User: My target is a bacterial LysR family helix-turn-helix regulatory protein: MDRFDALQAFARVVEAGSFTKAAQTLHISKTTVAQLIQQLEARLRVKLLNRTTRQVKLTADGAAYYARIARLLADPEEADASLSSASAKQISTQIGSTLSG
My starting design is a 63-residue minibinder: MNFYQTYLVRVEKYRQIILRYRRMARESSSEEDARLYLRLARIFLAMKRAYIREFREVIAAVA

In silico complex, binder last:
């Protein structure tokens, strides 16, 4: 299976807290989601999820790996909006004191 | 959109943000404003480079 599909399946399960909801979002079976994550764990040689509870629960390795994936999924436009707003305040102060605006 | 396609879209968004700030710097009538826009362009360039490196490292770990 494609390693990108496995990474995406893992991220969706963590975000949803549910294999079923992740499967619905990805339009694949719950069994396929579980297989993708097992293949990811095998390639990484670590366990990412605890499978002994009804709830989806990250291992320590799983939490660390998800933090890296979450940064890769973040939209740079959100950082741009935040930084642009801060810079706009600085620029607006300069323009407002010099020109009617 | 799959994980790799998302990566490609994110890289292009970084490029577009950088180009926009460089353009805003060129069009600015204020030297102070132009320096702020160029600083923002440099920040996003650094973020883009770190993003590409992190993606490569994450993918290499799964290889």
């Amino acid at each position: 299976m494609d390693r990108f599909d496995a990474l995406q399946a893992f991220a969706r399960v963590v975000e949803a807290g549910s294999f079923t909801k992740a499967a619905q979002t990805l339009h694949i079976s719950k069994t396929t989601v579980a297989q993708l994550i097992q293949q990811l764990e095998a390639r990484l040689r670590v366990k990412l999820l605890n499978r002994t509870t009804r709830q989806v629960k990250l291992t320590a390795d799983g939490a660390a790996y998800y933090a890296r994936i979450a940064r890769l999924l973040a939209d740079p436009e959100e950082a741009d909006a935040s930084l642009s707003s801060a810079s706009a305040k600085q620029i607006s102060t300069q323009i407002g004191s010099t020109l009617s605006g | 959109m799959n994980f790799y396609q998302t990566y490609l879209v994110r890289v292009e968004k970084y490029r577009q943000i950088i180009l926009r700030y460089r353009r805003m710097a060129r069009e600015s009538s204020s030297e102070e404003d132009a320096r702020l826009y160029l600083r923002l362009a440099r920040i996003f360039l650094a973020m883009k480079r770190a993003y590409i490196r992190e993606f490569r490292e994450v993918i290499a770990a799964v290889a």
How does it sit?

Reply: Two binder helices lie against a largely helical surface. The binder's F3, Y51, F55 and V58 surround target L72, while its K13 and R20 meet an acidic stretch and its E54 and E57 pair with target R68. All structures and outcomes here are computed, and none is measured. This design is our first reference, the running best against which each trial is compared.

User: What does E54W do?

Reply: E54W makes binding far less likely, by the model. In the second helix, binder E54 forms salt bridges with target R68 and R71 and touches L72. Tryptophan is bulky and uncharged, which may explain why the variant has no reliable placement.

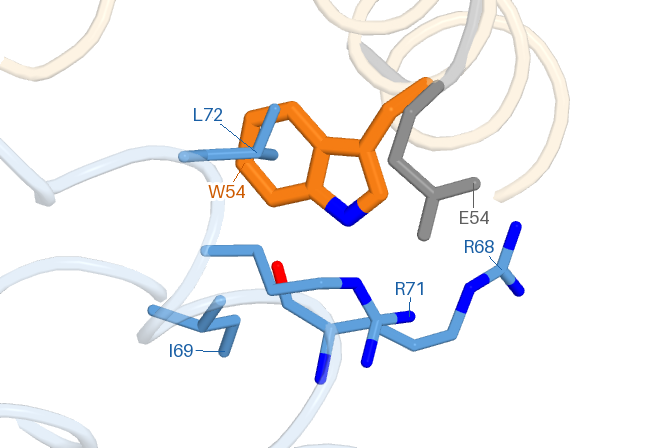
E54W overlaid on the reference pose, with the old side chain gray, the new one orange and target R68, R71 and L72 blue. Here and below, any dashes link polar atoms that lie close in one sampled model; the text follows the consensus of the predictions, so the two can differ.

User: And Y4R, R10E and F55Y together?

Reply: Predicted binding is much weaker, and the pose is uncertain. Binder Y4 and F55 originally cover target F4, while R10 hydrogen-bonds to the target backbone at L73 and A74. Glutamate cannot donate those bonds and may repel target D75, but the three effects are not separated.

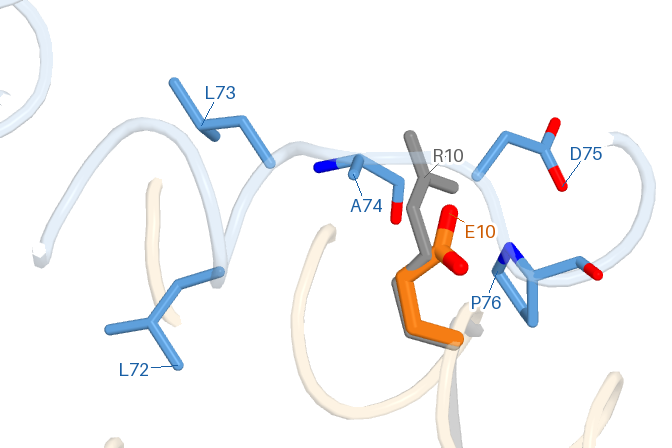
R10E overlaid on the reference pose beside target L72 through P76.

User: What about V62I?

Reply: V62I leaves predicted binding about the same. Near the second helix's end, isoleucine keeps valine's contacts with target R3, L40 and R43 and adds L7 and L44. Binder V58 loses a backbone hydrogen bond with target Y65, perhaps offsetting that.

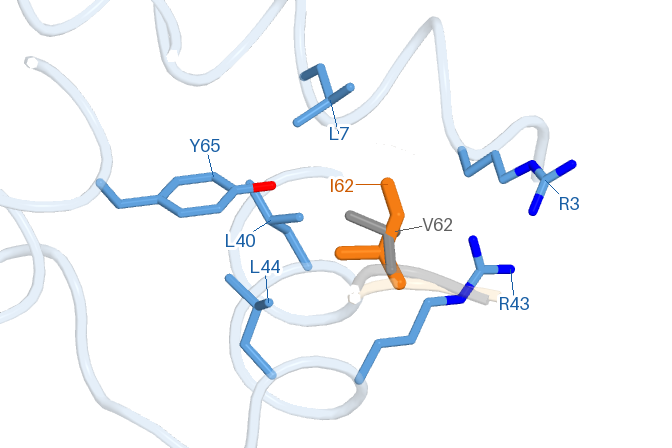
V62I among target R3, L7, L40, R43 and L44.

User: How does E32Q fare?

Reply: It is about as likely to bind, by the model. Binder E32, in the second helix, hydrogen-bonds to target Q94, which glutamine only grazes, so that bond appears dispensable.

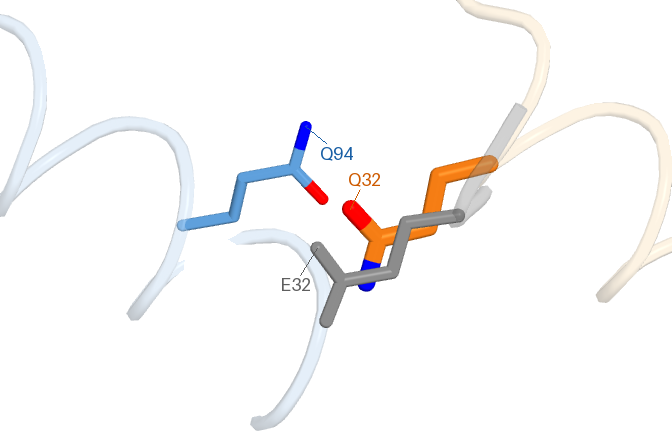
E32Q beside target Q94.

User: What happens with R10L, L36E and V62I?

Reply: This trial is predicted to bind more tightly and becomes the reference. L10 gives up arginine's hydrogen bonds and rests against target L73 and D75. E36 trades contact with target I91 for a hydrogen bond to S87, and I62 again reaches target L7 and L44. V62I alone changes little, so the gain may come from the other mutations or the combination.

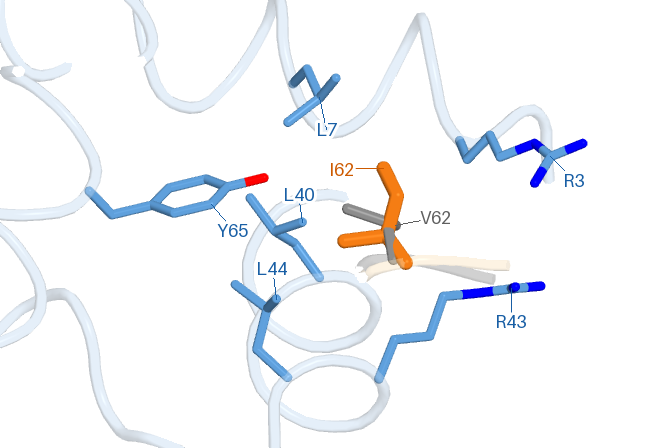
V62I with target R3, L7, L40, R43, L44 and Y65.

User: And L10N?

Reply: With L10N, the design is far more likely to bind, by the model, and is the new reference. In place of leucine's contacts, this first-helix asparagine hydrogen-bonds to the target backbone at L72 and A74 and touches P76. A short, neutral amide seems to suit the backbone exposed where the target helix breaks.

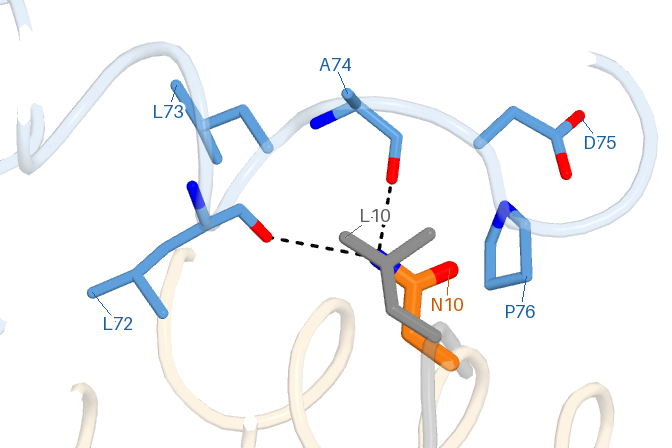
L10N beside target L72, A74 and P76.

User: What do M1E, R20K and A61W do?

Reply: Together they weaken predicted binding. E1 keeps the backbone hydrogen bond with target Q8, and K20 keeps the salt bridge to target D80. W61 lies against target L44 and Y65, whereas alanine makes little contact. These contacts do not explain the decline.

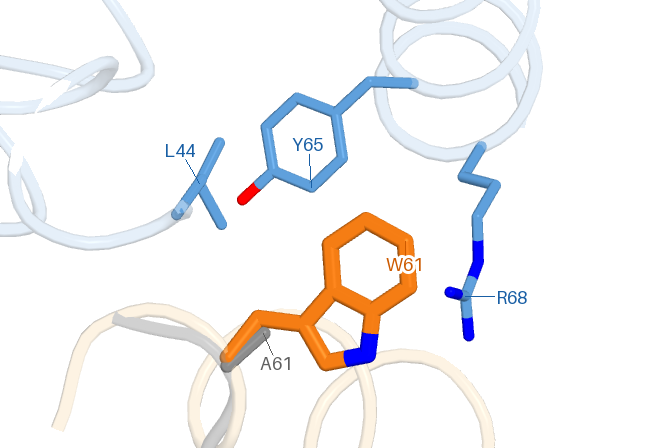
A61W near target L44, Y65 and R68.

User: How about A63E?

Reply: Predicted binding is essentially unchanged. The binder's terminal alanine only brushes target R3, and glutamate brushes R3 and R43 without forming a salt bridge.

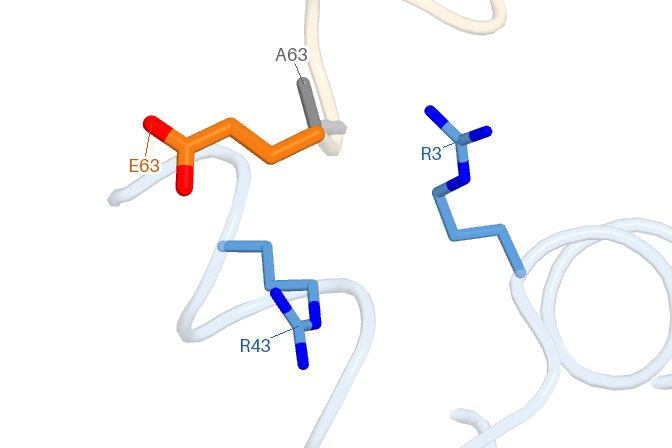
A63E near target R3 and R43.

User: And E36D, E54K and I59E?

Reply: The model finds this variant much less likely to bind and cannot place it reliably. E36D shortens the side chain bonded to target S87, E54K points a positive charge toward target R68 and R71, and I59E puts an acid where isoleucine meets target F4. Any could contribute.

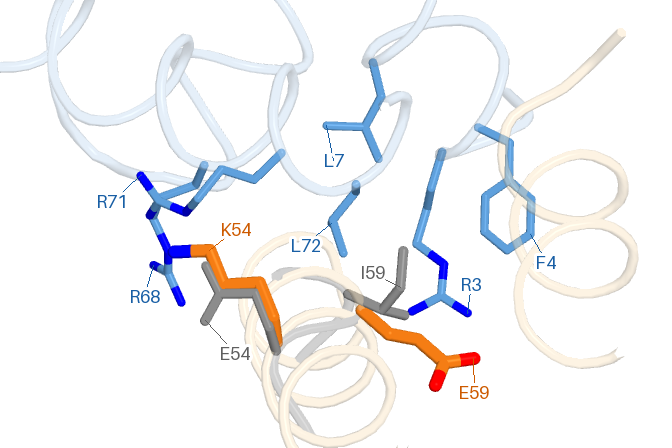
E54K and I59E overlaid on the reference pose near target R3, F4, R68 and R71.

User: What comes of K13N, Y14F and A61E?

Reply: Binding is predicted to be far weaker, with no dependable pose. In the reference, binder K13 forms a salt bridge with target D75, and both K13 and Y14 touch target P76. Losing that charge is a plausible cause, though the missing hydroxyl at 14 or the new acid at 61 may matter too.

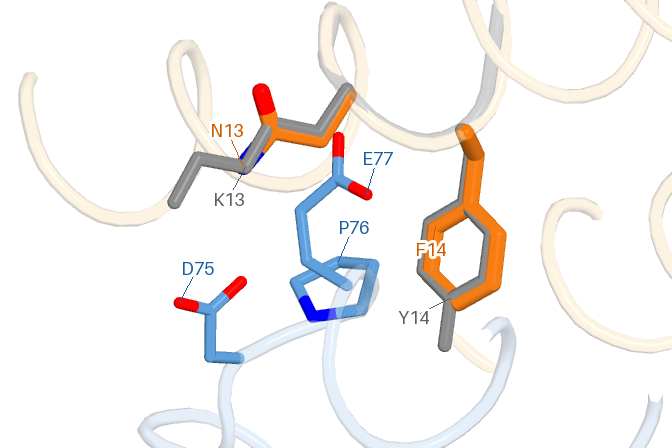
K13N and Y14F overlaid on the reference pose beside target D75, P76 and E77.

User: What about Y51V?

Reply: Y51V sharply lowers the modelled likelihood of binding. From the second helix, tyrosine both leans on target L72 and hydrogen-bonds to its backbone. Valine lacks the reach and the hydroxyl, probably explaining why the variant finds no convincing position.

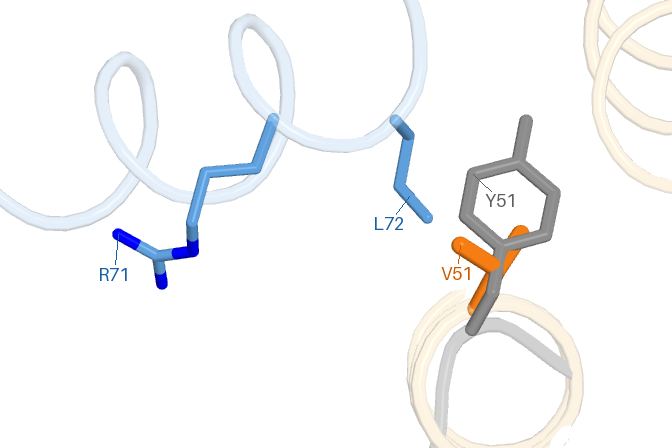
Y51V overlaid on the reference pose beside target R71 and L72.

User: And F3L, M47F and Y51S?

Reply: This design is predicted to bind far more weakly, and its placement is unresolved. Binder F3 normally nestles among target F4, L7, I69, L72 and L73, which leucine may fill less well. Y51S removes the tyrosine again, and M47F adds a ring near target A79 and L83. Given Y51V, losing the tyrosine might be enough.

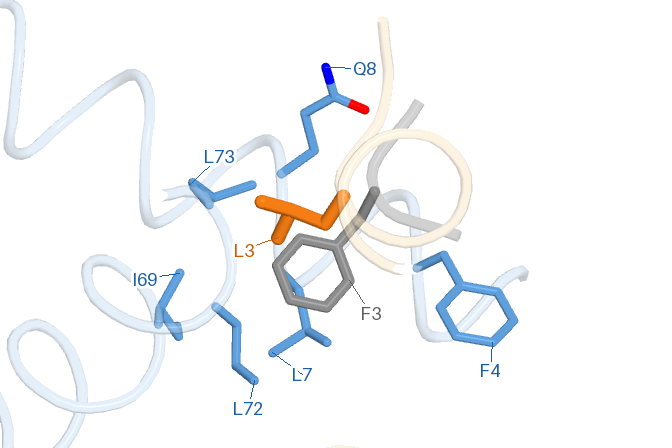
F3L overlaid on the reference pose among target F4, L7, I69, L72 and L73.

User: How does T6D turn out?

Reply: It is less likely to bind, by the model. Binder T6, in the first helix, touches target L73, while aspartate holds no lasting contact. A charge probably suits that hydrophobic neighbor poorly.

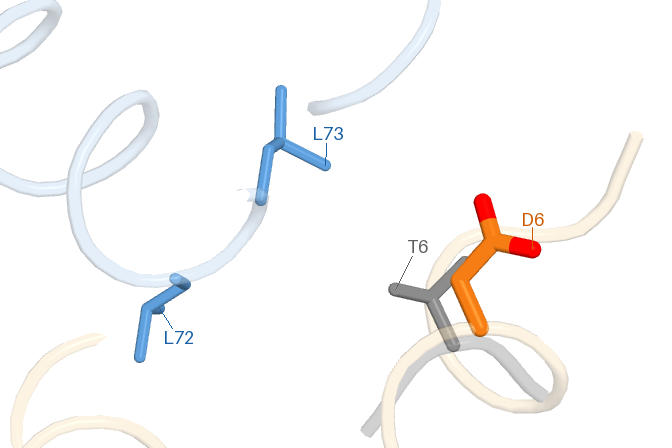
T6D beside target L72 and L73.

User: What does M47P do?

Reply: M47P greatly weakens predicted binding. Methionine only skims target A79 and L83. Proline makes no persistent contact, and binder V58 also loses touch with target R68. Since proline lacks a backbone amide hydrogen, the likely cause is disruption of the second helix.

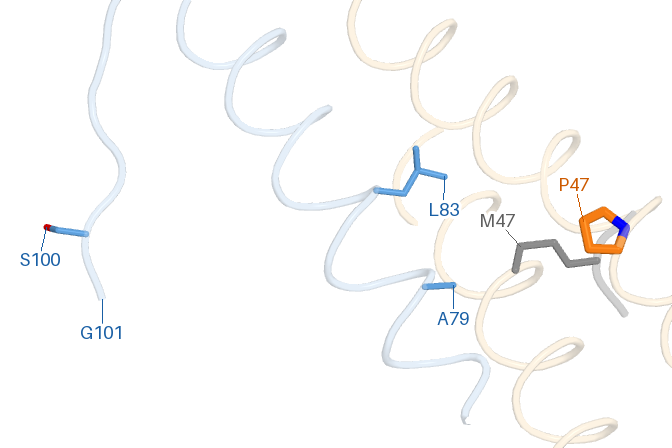
M47P with target A79, L83, S100 and G101.

User: And F44M?

Reply: It is expected to bind about as tightly, so the reference stays. In the second helix, F44 contacts target A79, D80 and L83. Methionine retains only D80, but binder M47 now settles against target A79, possibly compensating.

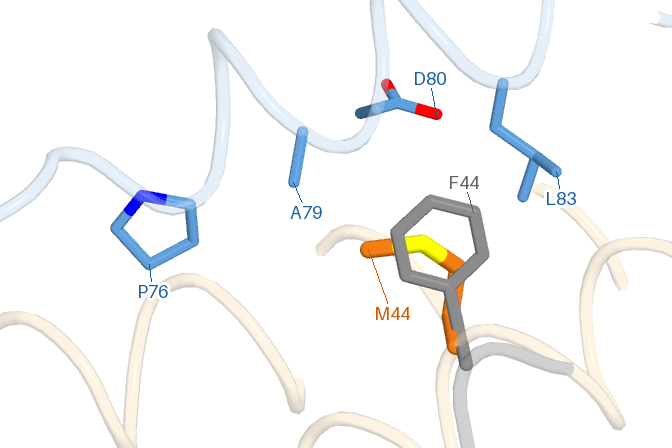
F44M near target A79, D80 and L83.

User: What about M1D, K13F and V58Q?

Reply: Binding becomes far less likely, by the model, and no trustworthy pose emerges. K13F removes the charge paired with target D75, and V58Q puts a polar group where valine meets target L7, R68 and L72. M1 has a backbone hydrogen bond with target Q8, which aspartate could in principle keep. No mutation can be singled out.

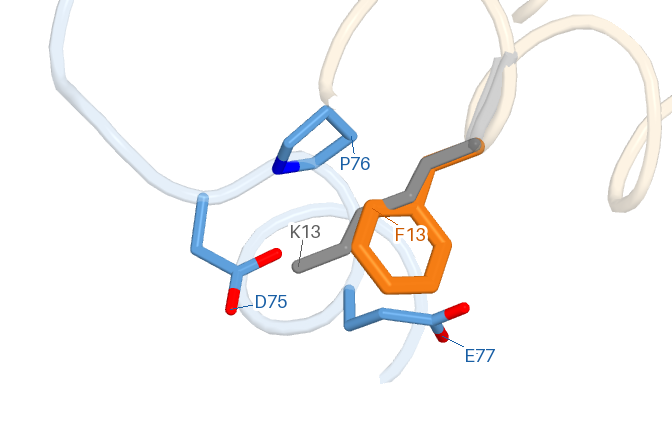
K13F overlaid on the reference pose beside target D75, P76 and E77.

User: How do E36T, M47H and I62E fare?

Reply: The prediction is much weaker binding. T36 loses the hydrogen bond to target S87, and H47 has no stable contact. E62 gains a salt bridge to target R43 and still touches L40, but loses R3, L7 and L44. Lost hydrophobic contact may outweigh the new pairing, though the other mutations cloud that reading.

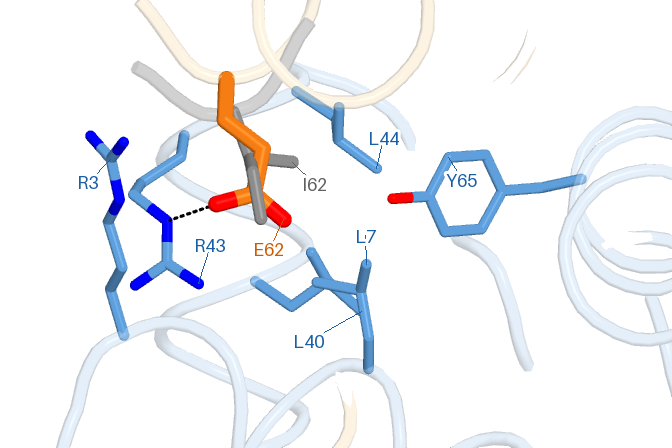
I62E among target R3, L7, L40, R43 and L44.

User: Which design is best overall, and what does this target want?

Reply: The best carries R10N, L36E and V62I relative to the start, and is predicted to bind far more tightly, with a confidently modelled interface: MNFYQTYLVNVEKYRQIILRYRRMARESSSEEDAREYLRLARIFLAMKRAYIREFREVIAAIA

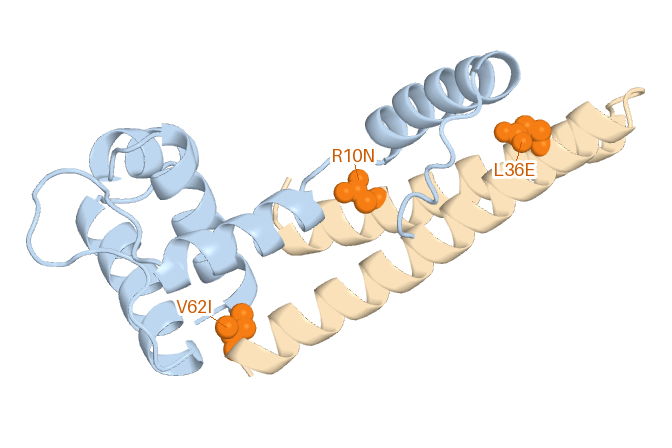
The whole final complex, with the target pale blue, the binder pale orange and side chains that differ from the start as orange spheres.

The predictions favor hydrogen bonds to the target backbone around L72 and A74, supplied by asparagine at binder position 10 and tyrosine at 51. They also favor glutamate at 54, facing target R68 and R71, and threonine over aspartate at 6. Single mutations support each of these choices.

Contacts and combined mutations suggest, less firmly, hydrophobic side chains at binder positions 3, 55, 58, 59 and 62 for the patch around target F4, L7 and L72, and positive charges at 13 and 20 for target D75 and D80. Binder positions 32, 44 and 63 tolerate the substitutions tried. The predictions argue against proline within the second helix, a small residue at 51, loss of the charge pairing at 54, and acids facing the target's hydrophobic surface.